Shaping a Minibinder for a Limnobacter Zeta Toxin Domain Protein

A lone methionine lies among the aromatic rings, alanines and lysines of a mostly helical site on a zeta toxin domain-containing protein from Limnobacter. Here a 65-residue minibinder faces that site. Every structure and binding outcome below is computed, and none is measured.

Target: MATIQFLDAAKSMQFVSEYSKLVLTDVMQKAGIPSILITSTARTPADQARIMYENIERYGIDHQKLLYSRYGDQVIDEYSKYKSKKRHKQFIISMMKAKIIALDPSKVSNHVADPAKLNVIDIAPSSINPALRKLFVDVVQSDERVAKYFGPPKDPAYHLEIPQPEKS

Starting binder: MEQEEFLRILREEFGIEASDPGADRLYDEFLDFAGDDQTERTARIWLRAAMRDNPDYFRELLRND

Modelled complex:
């Protein structure tokens, strides 16, 4: 019986759908893996906007633009525009959130997604028997339901993106 | 995005008539937000943020100017 464990179930379980659990279970069965540990899932655009707002307030615009691509810089530009117009915090966060959504959340950060459309899942390599890690990656990369994968050395975790089916 | 298309969305989905003095200002604010991405999708995203998430914003446009 394949077991999916969560490092922080209270925060992460709601971002992994029943469909995504079926996909993961199928992959685990094909690779002969009895369990995996999910260490991270997506943030919502709302959480991302709030976090970016707070970090800009704390560390400054120039500091934060060093951390982001040109897409994240456009979100920071919303902060700059409305801060100069003296708009209040909630308005600024709302505009930053709107920009994240307009740009496509994944372009701002690999860990920002609407869980109804995309599940983003990081799996700890250490939760998988070393002898089976290559087979696990091969199975993931062969599964058409996993639209995007990257792992070490690009990411210390196995990062999977599973698009969610449309409801009919 | 043509102004007429934006005003149609504003009327149909947010109940604001084109004759409302704030309607033209909302369009100008949308253009400033969207830059080169003046699609219907972006207009709906912006209007949700500007009108639903921030209900006082539209009244501020009506008051002043």
């Amino acid at each position: 019986m394949a077991t999916i464990q969560f490092l922080d179930a209270a925060k992460s379980m709601q971002f992994v759908s029943e469909y995504s659990k079926l996909v993961l279970t199928d992959v685990m069965q094909k690779a002969g893996i009895p369990s995996i540990l999910i260490t991270s899932t997506a943030r919502t655009p709302a959480d991302q906007a709030r976090i970016m707002y707070e970090n800009i307030e704390r560390y400054g615009i120039d500091h934060q633009k060093l951390l982001y691509s040109r897409y994240g810089d456009q979100v920071i530009d919303e902060y700059s525009k409305y801060k100069s117009k003296k708009r209040h915090k909630q308005f600024i966060i709302s505009m930053m959130k709107a920009k994240i959504i307009a740009l496509d959340p994944s372009k701002v950060s690999n860990h920002v997604a609407d869980p109804a459309k995309l599940n983003v899942i990081d799996i700890a390599p250490s939760s998988i028997n070393p002898a089976l890690r290559k087979l696990f990656v091969d199975v993931v990369q062969s599964d058409e339901r996993v639209a995007k994968y990257f792992g070490p050395p690009k990411d210390p975790a196995y990062h999977l993106e599973i698009p969610q089916p449309e409801k009919s | 995005m043509e102004q007429e298309e934006f005003l149609r969305i504003l009327r149909e989905e947010f109940g604001i008539e084109a004759s409302d003095p704030g309607a033209d200002r909302l369009y100008d604010e949308f253009l400033d937000f969207a830059g080169d991405d003046q699609t219907e999708r972006t207009a709906r995203i912006w209007l949700r943020a500007a009108m639903r998430d921030n209900p006082d914003y539209f009244r501020e446009l009506l008051r002043n100017d």

Each design is compared with the parent sequence, the best so far, and its swaps carry forward only if it ranks better. Swaps always refer to the binder.

Binder Tyr57, in helix 4, rests against target Arg87 and Phe91. What does Y57V do?

Prediction: Computed binding goes down. Valine keeps Phe91 but loses Arg87, probably for lack of reach, and new contacts from binder Glu60 and Leu61 do not compensate.

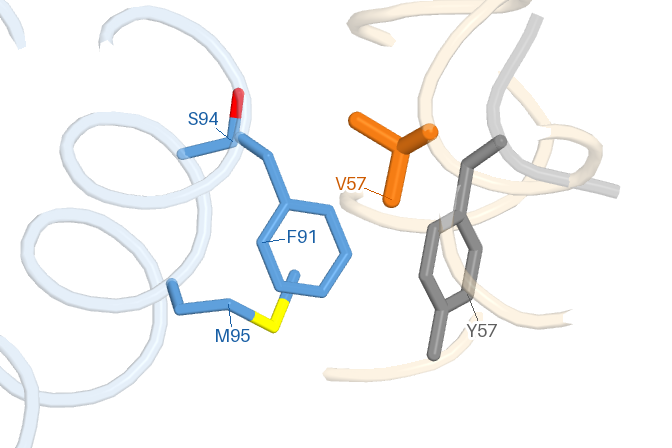
Y57V near target Phe91, Ser94 and Met95, with the old side chain gray, the new one orange and target residues blue. Each close-up shows one of several predicted models, with close polar atoms joined by dashes; the text follows the consensus of the predictions, so the two can differ.

Binder Asn54, in a loop, touches target Phe91 and hydrogen-bonds to Ser94. How does N54F fare?

Prediction: It ranks far worse, and no reliable complex emerges. The ring cannot make asparagine's hydrogen bond and may be too bulky.

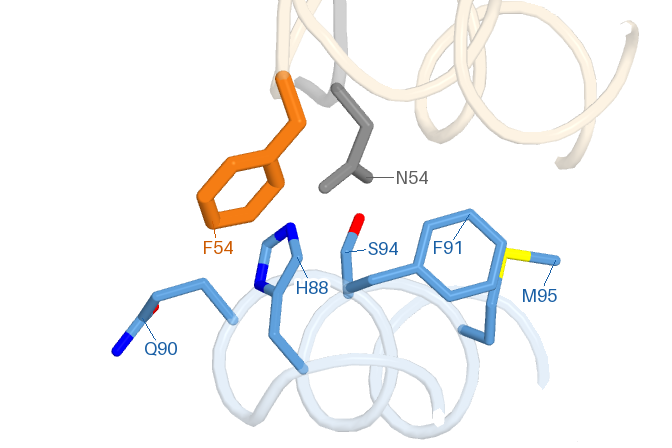
N54F near target Phe91, Ser94 and Met95.

Binder Phe33, in helix 2, lies against target Glu78, Ala98 and Lys99, and its backbone hydrogen-bonds to Lys99. What follows from F33D?

Prediction: The swap is predicted to weaken binding. The binder shifts, pairing Asp33 with target Arg87, while binder Arg41 loses its hydrogen bonds. The ring seems to hold the original placement.

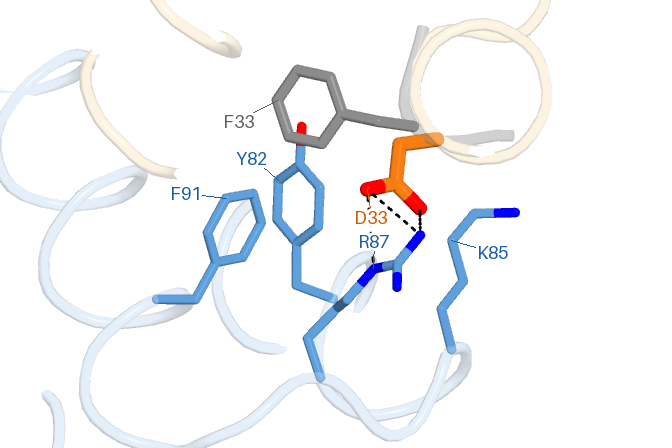
F33D with target Tyr82, Lys85, Arg87 and Phe91.

Binder Ile45, in helix 3, nestles against target Ala98, Ile101 and Ala102. What about I45Q?

Prediction: The design badly underperforms in silico, with no dependable placement. A polar amide likely suits this greasy patch poorly.

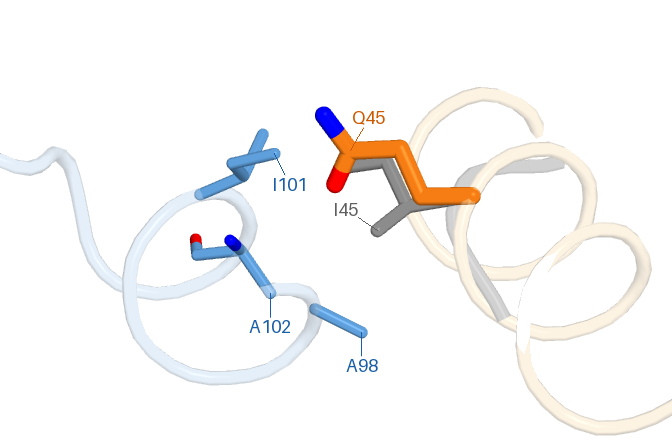
I45Q beside target Ala98, Ile101 and Ala102.

Binder Glu29, in helix 2, only grazes target Lys85. Does E29L matter?

Prediction: It ranks worse. Leucine makes no lasting target contact, though binder Tyr57 and Phe58 gain some. The contacts explain little, but losing a negative charge near lysine may cost something.

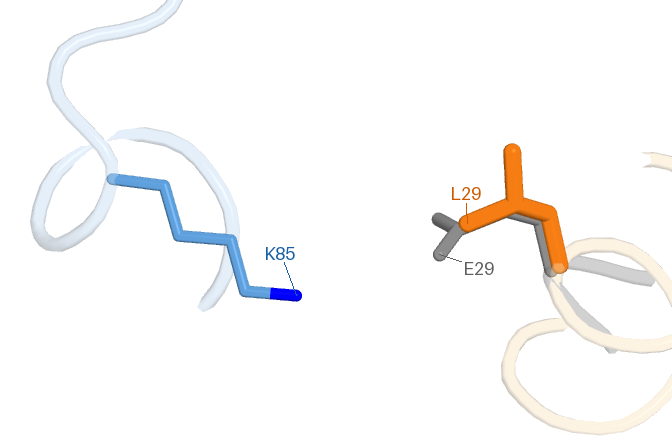
E29L near target Lys85.

Binder Asp32 forms a salt bridge with target Lys81, Arg41 hydrogen-bonds to the backbone of target Ile101 and Ala102, Ala49 touches target Ser94, and Tyr57 meets target Arg87 and Phe91. What if D32S, R41P, A49G and Y57R come together?

Prediction: Computed binding drops sharply, leaving the arrangement uncertain. Proline and glycine could unsettle helix 3, but no single swap can be blamed.

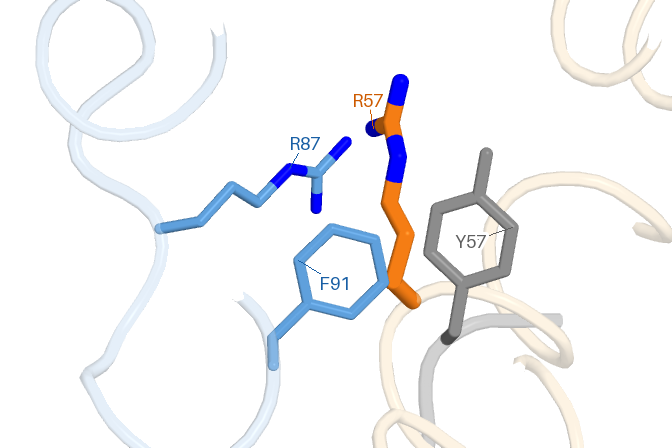
Y57R with target Arg87 and Phe91.

Binder Trp46, in helix 3, just brushes target Met95. What comes of W46F?

Prediction: This design outperforms the parent sequence in silico and replaces it. Phe46 and binder Phe33 both settle against Met95, and binder Glu29 gains a salt bridge to target Lys85. The smaller ring may let the binder close around the methionine.

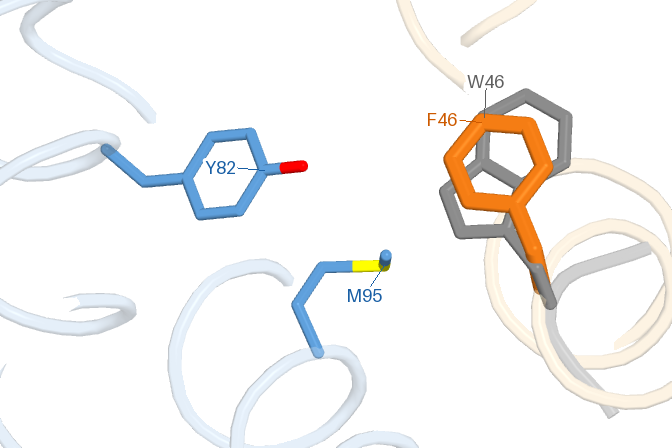
W46F with target Tyr82 and Met95.

Binder Arg41, in helix 3, donates hydrogen bonds to the backbone of target Ile101 and Ala102. How does R41Y compare?

Prediction: Computed binding falls. Tyrosine merely skims Ile101, and presumably cannot match arginine's flexible reach and multiple donors.

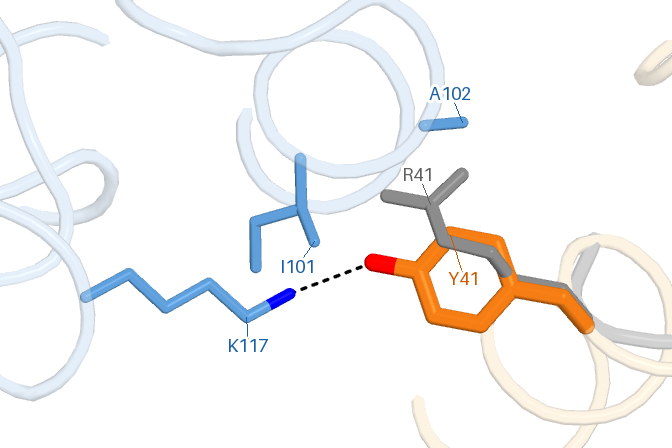
R41Y near target Ile101, Ala102 and Lys117.

Binder Phe33 and Ile45 cover the patch around target Ala98, Ala49 now touches target Met95, and Asn54 bonds to target Ser94. What do F33Y, I45M, A49Y and N54L do together?

Prediction: They are predicted to weaken binding greatly, and no trustworthy structure results. Crowding and a lost hydrogen bond are both plausible causes.

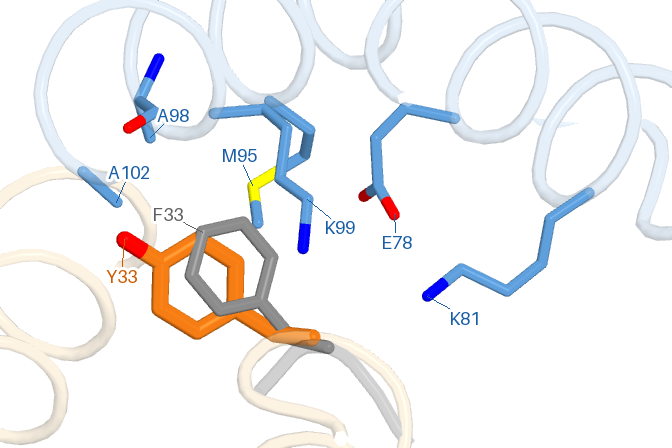
F33Y among target Glu78, Met95, Ala98 and Lys99.

Binder Glu29 pairs with target Lys85, Arg41 holds the target backbone, Phe46 meets target Met95, and Tyr57 meets target Arg87 and Phe91. How do E29T, R41K, F46V and Y57F fare?

Prediction: The combination ranks far worse, without a convincing complex. Each swap trims a contacting side chain, so the losses may add up.

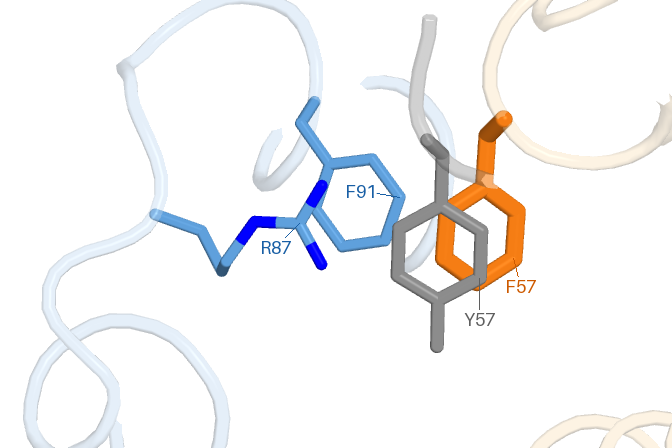
Y57F beside target Arg87 and Phe91.

Binder Asp32, in helix 2, leans on target Lys81 and forms a salt bridge with it. What does D32S do alone?

Prediction: Computed binding goes up, and this becomes the parent sequence. Serine hydrogen-bonds to Lys81, while binder Phe33 gains target Ala102 and binder Ala50 gains target Met95. A smaller polar group may allow closer seating. The earlier design containing D32S probably suffered from its other swaps.

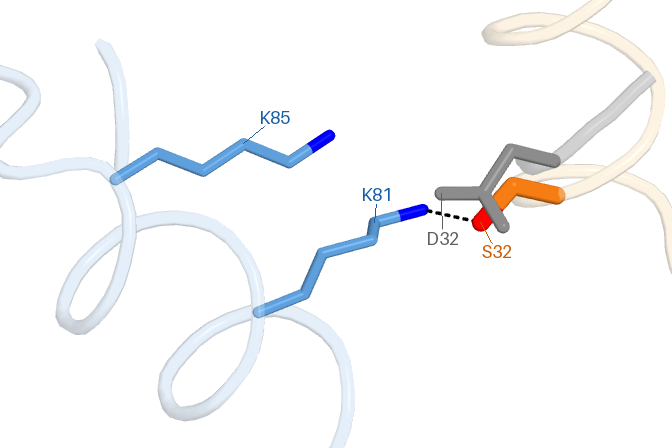
D32S with target Lys81 and Lys85.

Binder Glu29 pairs with target Lys85 and Phe33 spans target Met95 to Ala102, while Ala34 and Leu61 hardly reach target Lys99 and Arg87, respectively. What about E29L, F33A, A34V and L61F?

Prediction: The design underperforms heavily in silico, with no settled position. Losing both the ring and the salt bridge is a likely cause, though neither is isolated here.

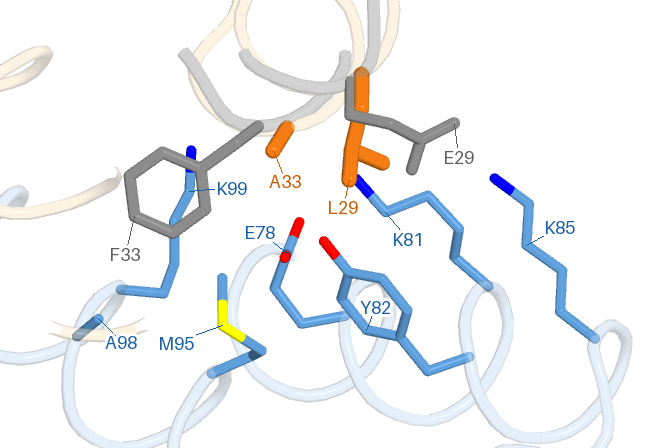
F33A and E29L near target Lys85, Met95, Ala98 and Lys99.

Binder Phe33 contacts target Glu78, Met95, Ala98, Lys99 and Ala102. What happens with F33W?

Prediction: It ranks worse. Tryptophan keeps most of these contacts and adds target Tyr82, but binder Ser32 loses Lys81, and binder Ala49 and Ala50 leave Met95. The larger ring may displace its neighbors.

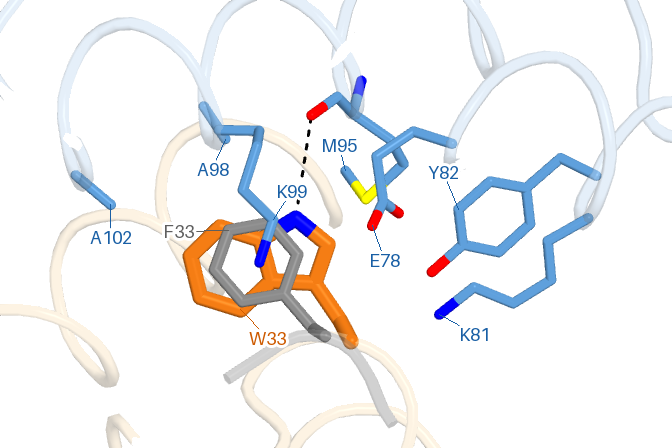
F33W among target Tyr82, Met95, Ala98, Lys99 and Ala102.

With binder Phe33 filling that same hollow, what does F33H do?

Prediction: Computed binding goes down steeply. Histidine hydrogen-bonds to target Glu78 and keeps the backbone bond to Lys99, but the nonpolar packing disappears. Hydrophobic bulk appears to count for more here than an extra polar contact.

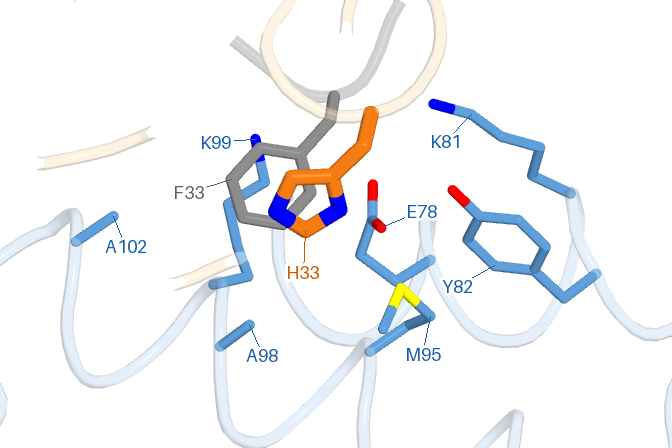
F33H among target Glu78, Met95, Ala98 and Lys99.

Binder Ala49, in helix 3, sits against target Met95. How does A49V fare?

Prediction: It ranks far worse. Valine touches target Ser94, Lys97 and Ala98 but loses Met95. Its branched side chain may wedge the helices apart, although the contacts do not explain the size of the drop.

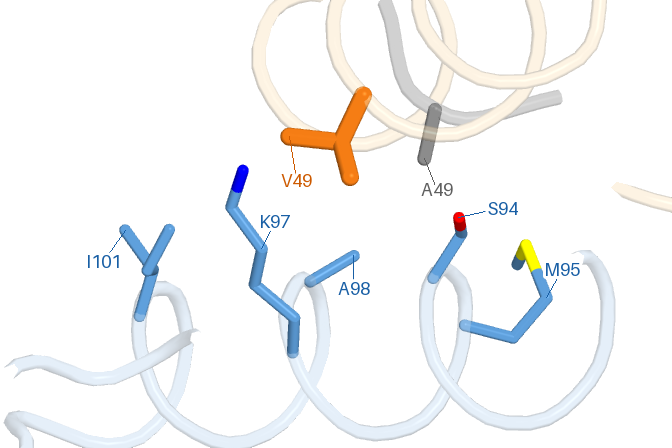
A49V with target Ser94, Met95, Lys97 and Ala98.

Binder Phe33 and Ala50 touch target Met95, loop residue Asp37 grazes target Ala102, and Tyr57 rests on target Phe91. What follows from F33L, D37L, A50V and Y57K?

Prediction: The set is predicted to weaken binding severely, and no credible complex forms. Removing two interface rings may be responsible, but the four effects cannot be separated.

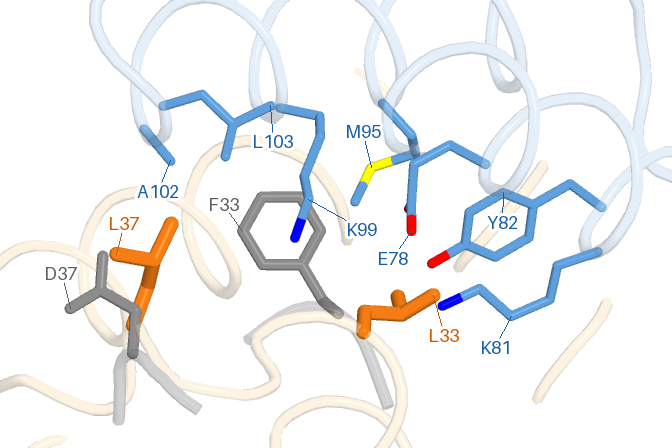
F33L and D37L near target Met95, Lys99, Ala102 and Leu103.

Binder Tyr27, in helix 2, and Thr42, Arg48 and Asp53, in helix 3, have no consistent target contact. What do Y27H, T42V, R48K and D53E do?

Prediction: The design ranks better and becomes the parent sequence. Val42 meets target Ala102, and Glu53 hydrogen-bonds to target Ser94 and pairs with Lys97, while His27 and Lys48 still make no lasting contact. Binder Glu29 and Tyr57 also reach target Tyr82. Valine's nonpolar surface and glutamate's length may help, but no swap earns the credit alone.

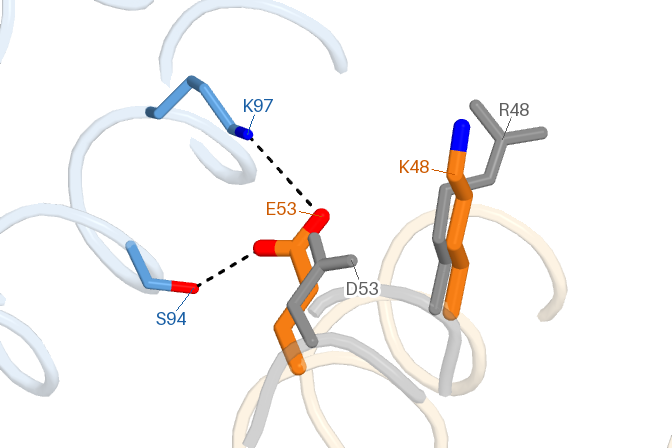
D53E and R48K with target Ser94 and Lys97.

That design is the best overall, carrying Y27H, D32S, T42V, W46F, R48K and D53E. It ranks far better than the starting binder, and its interface is predicted with confidence.

Final binder: MEQEEFLRILREEFGIEASDPGADRLHDEFLSFAGDDQTERVARIFLKAAMRENPDYFRELLRND

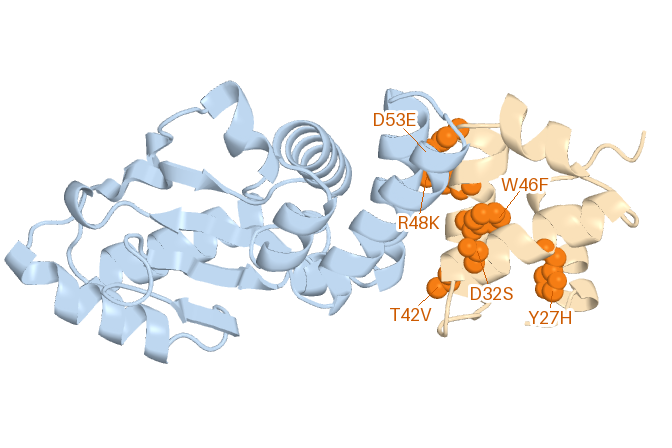
The whole final complex, with the target pale blue, the binder pale orange and side chains that differ from the start as orange spheres.

The predictions favor a snug nonpolar center over target Met95, Ala98, Ile101 and Ala102. On the binder, that means phenylalanine at 33 and 46, isoleucine at 45 and a small alanine at 49, with Val42 alongside. Binder Tyr57 and Phe58 extend the cover to target Tyr82 and Phe91.

Around the rim, the predictions favor polar groups of suitable length. Binder Arg41 holds the target backbone, Ser32 meets target Lys81, and Asn54 meets target Ser94. Glu29 and Glu53 pair with target Lys85 and Lys97, though the value of Glu53 alone is untested.

The changes to avoid, by these predictions, are polar side chains at 33 or 45, extra bulk at 33, 49 or 54, a small replacement for Tyr57, and loss of Arg41 or Glu29. Several designs gain contacts and still rank worse, so fit appears to matter more than touching additional residues.